Minibinder design against ferredoxin–NADP reductase

The target was ferredoxin–NADP reductase from Oenococcus oeni.

Target sequence: MDNEIFDIAIIGAGPAGLFAQFYAGLRELKTALIEATPRIGGQITALYPEKTILDVAGFLGISGRDLVNELKLQTDLVDSKTFLNSEVTNLKKIASHFEIEINHHASFLAKSVIIASGNGSFSPRKIDVPGSSEAEQSGMLTYLLPGLSEVADKDFAVVGGGNTAVDYAVELIDHDCHVSLIHRRDNFRAMESSVTKLKNSRRTNFLTPMKITGLSPKKEKLEIELQSVPDGAVKRVSVDRLIGGFGFTASSRTINQWEEFPEQFNQGFLTNEAQMTSIAGIFAIGDASIYPGKSDLIATAFGEAPTAINQAVNYFDPDRGGPQHSTSLNKKEVFKHDRIKSRYNS

Starting binder sequence: SEKVTIRIEGDSPEALEKALYEILERALELGGEVTIEWEGNELTIEVEGLPKEALERIKELAEKIARETGVKVEIEIKEEK

This is the structural model for those sequences.
Amino acid sequence: MDNEIFDIAIIGAGPAGLFAQFYAGLRELKTALIEATPRIGGQITALYPEKTILDVAGFLGISGRDLVNELKLQTDLVDSKTFLNSEVTNLKKIASHFEIEINHHASFLAKSVIIASGNGSFSPRKIDVPGSSEAEQSGMLTYLLPGLSEVADKDFAVVGGGNTAVDYAVELIDHDCHVSLIHRRDNFRAMESSVTKLKNSRRTNFLTPMKITGLSPKKEKLEIELQSVPDGAVKRVSVDRLIGGFGFTASSRTINQWEEFPEQFNQGFLTNEAQMTSIAGIFAIGDASIYPGKSDLIATAFGEAPTAINQAVNYFDPDRGGPQHSTSLNKKEVFKHDRIKSRYNS
Amino acid sequence: SEKVTIRIEGDSPEALEKALYEILERALELGGEVTIEWEGNELTIEVEGLPKEALERIKELAEKIARETGVKVEIEIKEEK
């Protein structure tokens, strides 16, 4: 078993979870942020990234995409770990720690848990063909864009016909990759401007109408077996990576199977004023939590996150002391970031 | 169990987002599994894992949203394969 021990495991990378991760970093805690989908941002980035949000304090209107980008910038300033494509499939109490099972086979330990997954969990829709499990285990099949700083001139395949697949392909060609875009139909159900950009790029190869029938990871490349939809003709291509862009599935059912399953009301976890659930050491914030007078707003979740973090510290390390005032934090290395210095020098 | 498929089409991104959010929230509140596909100005929501009565409540919500926002809604209930 993996024996790495975190101070706090945060389940869900929506706005609430992202802010909790940042705040825990300011408290110098060892945190794991766990997200079932290939992306941070939760419902905002999956469903309505362009919506202007008017009720987040400090912003005179901000798009969902821009809010998540600002939260990501904050989390990049702190030393924390993020586990994408990682569904929490069980939560178990072991002595004074919690064991968090990921994808039915991997696990790690945490001293406390914050549930920030909204009313359910989001999981990517995955391809299921011969060899897909092996390709995923090798890292050659993912459902997430890689880090884009070192990808120029690599060969990617992207599979899917909606906005997710087309957006992935656009990002890759903007970073000088070659992209084979695979879809079982000749037309894409995606934004017209993005599809036009791909059609006008010499870096895009359309493999349509075709479906994937098998995957074979080789030492350095992934071999993709394709079948023409109209006539069944077989074709093989070799790429550095395959990225699945099929959207996601949202469900509350996996959480209900946890061994440590806190008391719920209307699909939310009941919490007290410390954001603690019915299970000591397990907290809930954002849309995952419910209590009298709760408003399901991003602003509310941003207030809940520091409370849950500080109360988790009280739970596992009461001698650590209380939170520092934000002005006392100005000597931390994060204040050396150019964007922060620019604000003070403007 | 049965599956409901809701296809929503409209010219207003705000109306489509509202419809999506309300249907998703209700389906997850009832314990359902939701599959979402967004294609241009068309949104497809499939809900499964719920009893017939719960699926009917989701259908009624989609119809209410159509009346309030003017989006076009097509609803189909199928048996699971």

All structures and outcomes here were computed predictions, untested by experiment.

Step 1. Computationally, the binder carrying E17Q/E29L/V34Y/I36H bound as poorly as the starting design. The replacements removed negative charge from the binder's first helix and put aromatic rings on its second strand. Neither version could be placed reliably on the target, so there were no contacts to compare, and the starting design was kept.

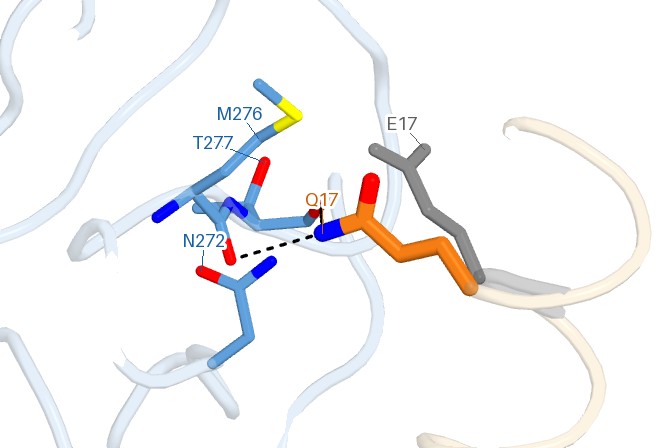
E17Q near target Asn272, Met276 and Thr277, with the old binder laid onto the new pose, the old side chain gray, the new one orange and target residues blue. Throughout, dashed lines are the polar contacts of just the one model drawn; the text follows the consensus of the predictions, so the two can differ.

Step 2. Our model estimated that T35Y/W38Y/E74K/E76R left binding just as poor. Tyrosines entered the second strand, and positive residues replaced glutamates on the fourth, but the binder's position on the target remained uncertain. The variant was nevertheless carried forward as the best design so far.

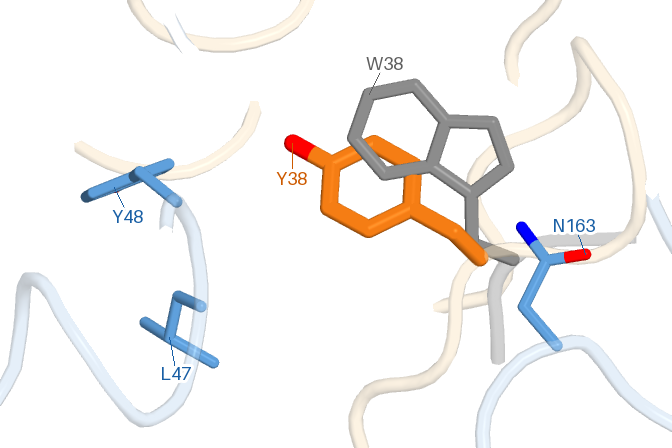
W38Y with target Leu47, Tyr48 and Asn163.

Step 3. According to the model, E37D/Y38W left binding to the target equally poor. Shortening an acidic side chain on the second strand and restoring the tryptophan beside it still gave no trustworthy complex. Both replacements were dropped.

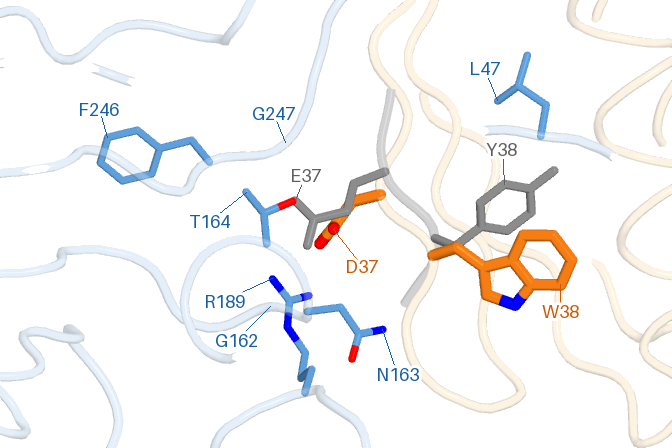
E37D/Y38W with target residues including Asn163, Thr164, Arg189 and Gly247.

Step 4. There was reason to expect that E25W/E29W/T44Y made binding much stronger. A well-defined complex appeared, in which Trp29 on the binder's first helix rested against target Gln267, while binder Trp25 only grazed target Asn119 and Gln267. Tyr44, on the binder's third strand, had no lasting contact with the target. Trading charged side chains for broad rings may have given the helix a better packing surface, although no single replacement could be credited. All three were kept.

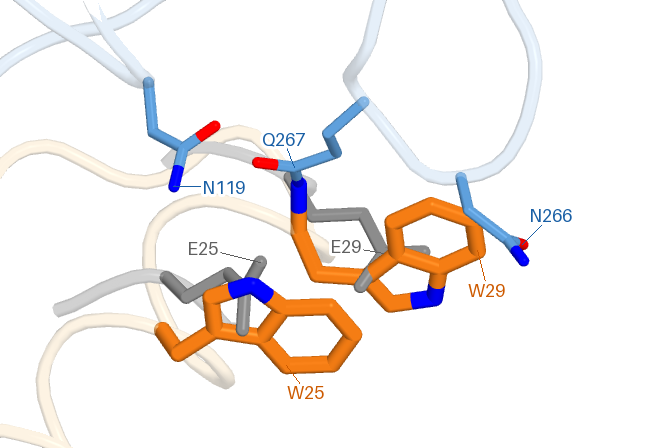
E25W/E29W with target Asn119, Asn266 and Gln267.

Step 5. In predicted binding, the D11E/I36F variant was slightly impaired. Binder position 11, in a loop, made no stable contact in either form. On the second strand, Phe36 kept the backbone hydrogen bond that Ile36 had made with target Phe248, but lay against target Phe122 and Phe248 instead of Leu47. Amid other shifts, the salt bridge from binder Glu17 to target Lys51 disappeared, as did the backbone bond from binder Gly40 to target Arg189. These losses may have outweighed the new aromatic packing, and the variant was set aside.

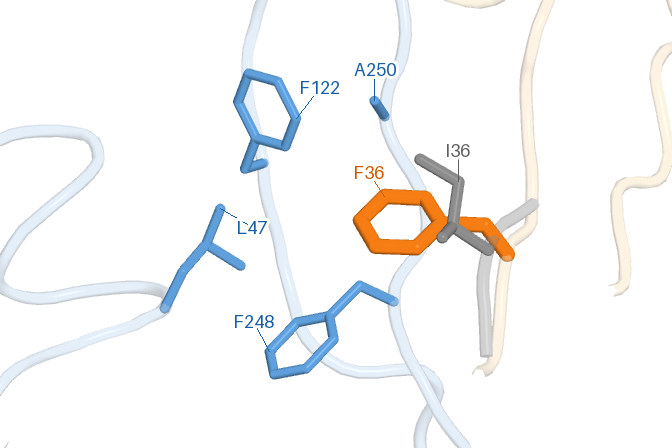
I36F with target Leu47, Phe122, Phe248 and Ala250.

Step 6. Computationally, the binder carrying W25R bound slightly more favorably than the best design so far. Where the tryptophan on the first helix had only brushed the surface, arginine hydrogen-bonded to target Asn119 and to the backbone of target Gln267, and also lay against that glutamine. A flexible hydrogen-bond donor probably suited this polar patch better than a bulky ring. Arg25 was retained.

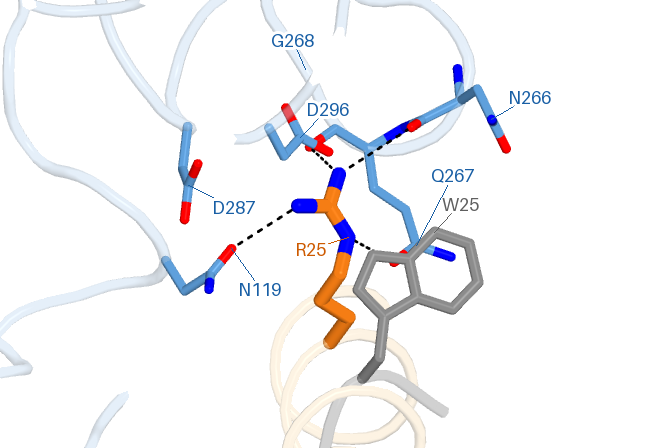
W25R with target residues including Asn119, Gln267 and Asp296.

Step 7. Our model estimated that Y21W/W29Y did not appreciably change binding. On the first helix, Tyr21 had hydrogen-bonded to target Asp296, whereas Trp21 bonded to target Tyr48 and nestled among target Gln43, Leu47, Tyr48, Asn119 and Phe122. The smaller ring at binder position 29 still reached target Gln267 but no longer Gln264, and binder Arg25 lost its bond to target Asn119. Gains and losses may have cancelled, and neither replacement was kept.

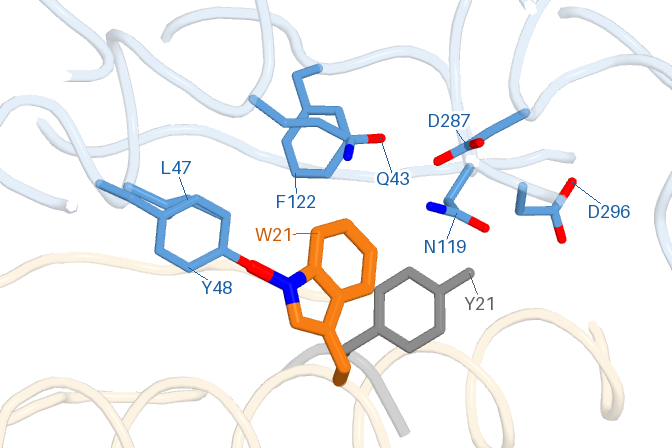
Y21W with target residues including Leu47, Tyr48, Asn119 and Asp296.

Step 8. According to the model, W29Y/A54V left binding essentially unaffected. Binder Tyr29 touched target Asn266 and Gln267, where tryptophan had touched Gln264 and Gln267, which suggested that either ring could cover these amide side chains. Position 54, on the binder's second helix, had no persistent target contact as alanine or valine. The best design so far stood.

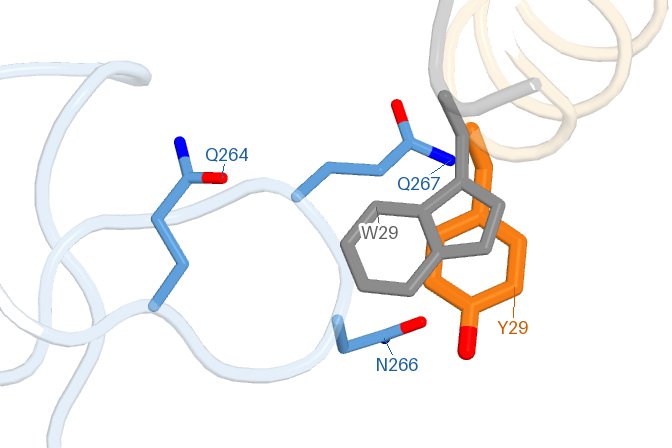
W29Y with target Gln264, Asn266 and Gln267.

Step 9. There was reason to expect that Y35F/N41E made binding stronger. Without its hydroxyl, binder residue 35 on the second strand lost a hydrogen bond to the backbone of target Gly247, but its ring stayed against target Arg125, Gly247 and Phe248 and also reached Phe246. Binder loop residue 41 leaned on target Met191 before and after, and binder Glu37 gained a hydrogen bond to target Thr164. The added negative charge might have suited the region around target Arg189, but Glu41 formed no salt bridge, and the contacts did not settle the cause. Both replacements were carried forward.

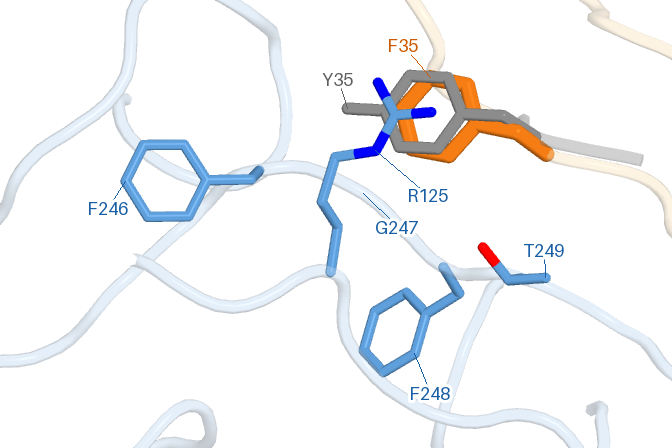
Y35F with target Arg125 and Phe246 through Thr249.

Step 10. In predicted binding, the Y38F variant was about unchanged. Removing this second-strand hydroxyl cost a hydrogen bond to target Tyr48, yet the ring still lay against target Tyr48 and Asn163, and the backbone bond to Asn163 survived. The hydroxyl therefore seemed dispensable, though Tyr38 stayed in the binder.

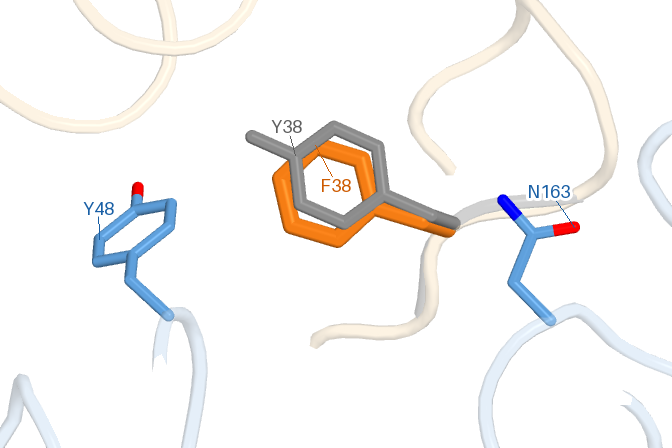
Y38F with target Tyr48 and Asn163.

Step 11. Computationally, the binder carrying F35Y/Y38F bound comparably to the best design so far. Binder Tyr35 regained its hydrogen bond to the backbone of target Gly247 and gave up contact with Phe246, while binder Phe38 behaved as in step 10. The similar outcomes implied that the hydroxyl at position 35 mattered little, which pointed indirectly to N41E as a source of the gain in step 9. The variant was not adopted.

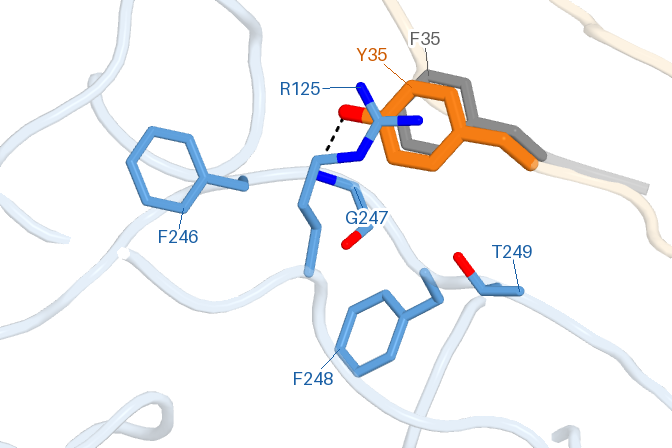
F35Y with target Arg125 and Phe246 through Thr249.

Step 12. Our model estimated that Y38S diminished binding. Serine kept the backbone bond to target Asn163 and added a side-chain bond to it, but no longer reached target Tyr48. Farther away, binder Tyr21 lost its hold on target Asp296 and bonded to Asp287 instead. Since phenylalanine had been tolerated, the ring was probably the useful part of binder Tyr38, and a small polar group could not make up for it. The replacement was discarded.

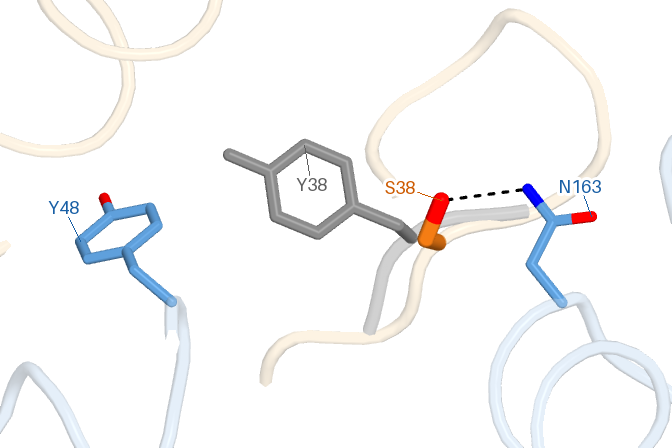
Y38S with target Tyr48 and Asn163.

Step 13. According to the model, Y21W on its own left binding largely unaffected. As in step 7, this helix position exchanged a hydrogen bond to target Asp296 for one to Tyr48 and spread across the target surface around Leu47 and Phe122. Binder Arg25 meanwhile lost its bonds to the backbone of target Gln267 and Asp287, so the wider packing may have come at a neighbor's expense. The binder kept Tyr21.

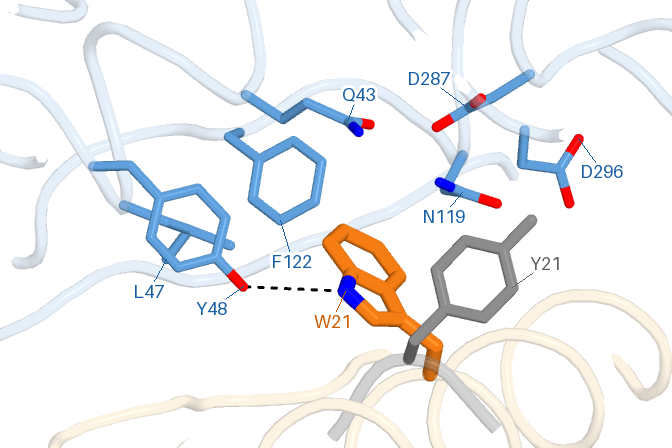
Y21W with target residues including Leu47, Tyr48, Phe122 and Asp296.

Step 14. There was reason to expect that F35Y/I36W made binding slightly stronger. On the second strand, Trp36 preserved isoleucine's contacts with target Leu47 and Phe122 and its backbone bond to Phe248, and extended its packing over target Phe248, Thr249 and Ala250. Binder Tyr35 hydrogen-bonded to the backbone of target Phe246, while binder Tyr38 lost its bond to target Tyr48. F35Y had seemed neutral in step 11, so fuller coverage of this largely hydrophobic patch by tryptophan was the likelier cause, although I36W was not tested alone. Both replacements were kept.

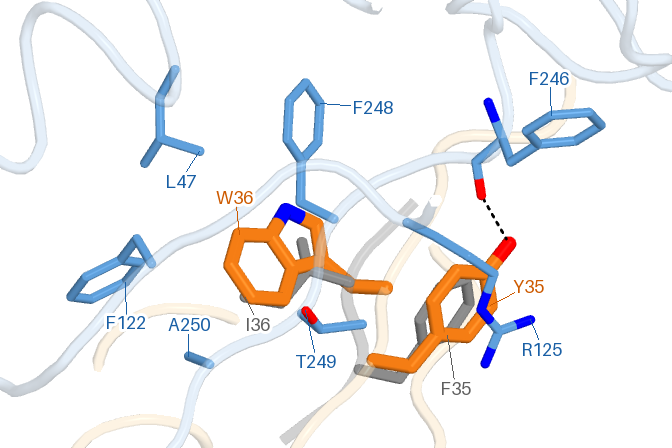
F35Y/I36W with target residues including Leu47, Phe122, Arg125, Phe246 and Phe248.

Step 15. In predicted binding, the W36Y variant was impaired. Tyrosine still touched target Leu47, Phe122 and Phe248 and added a hydrogen bond to the backbone of target Ala46, but lost contact with Thr249 and Ala250. Binder Tyr35 also lost its bond to the backbone of target Phe246. The new bond apparently did not repay the smaller ring and the cost of placing a hydroxyl among nonpolar groups. Trp36 was retained.

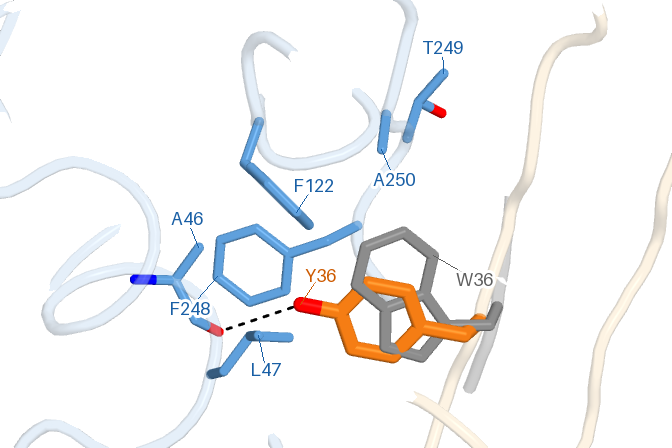
W36Y with target Ala46, Leu47, Phe122 and Phe248 through Ala250.

The best design overall came from step 14 and carried E25R/E29W/T35Y/I36W/W38Y/N41E/T44Y/E74K/E76R relative to the start. It was predicted to bind far better than the starting design, through a confidently modelled interface.

Final binder sequence: SEKVTIRIEGDSPEALEKALYEILRRALWLGGEVYWEYEGEELYIEVEGLPKEALERIKELAEKIARETGVKVKIRIKEEK

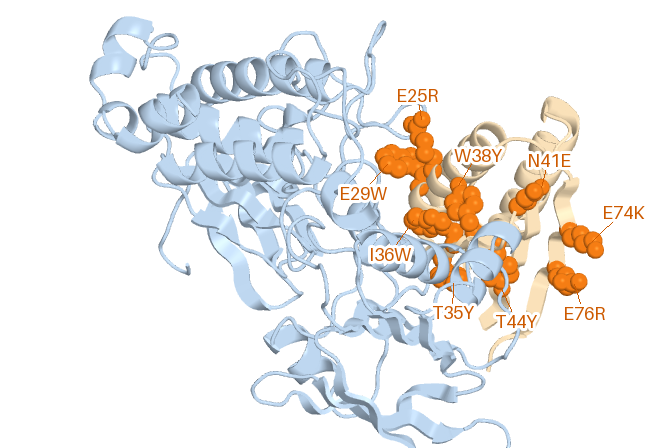
The whole final complex, with the target pale blue, the binder pale orange and side chains that differ from the start as orange spheres.

The predictions favored a binder whose second strand and following loop bonded to the target backbone to backbone, joining binder Val34, Trp36, Tyr38 and Gly40 to target Ala250, Phe248, Asn163 and Arg189, respectively. Along that strand they favored tryptophan at position 36, covering the target's hydrophobic patch at Leu47, Phe122 and Phe248, and either tyrosine or phenylalanine at positions 35 and 38. Acidic binder residues complemented the surrounding surface, with Glu37 hydrogen-bonded to target Thr164, and Glu39 and Glu46 in salt bridges with target Arg189 and Arg125. Binder Glu41 lay against target Met191, though none of these glutamates was tested alone.

On the binder's first helix, the predictions slightly favored arginine over tryptophan at position 25, facing polar groups around target Gln267, and accepted either tyrosine or tryptophan at positions 21 and 29. Binder Leu28 added packing against target Asn119, Ala250 and Ser251. The choices they argued against were serine in place of the ring at binder position 38, tyrosine in place of tryptophan at position 36 and, less certainly because it came with another replacement, phenylalanine at position 36.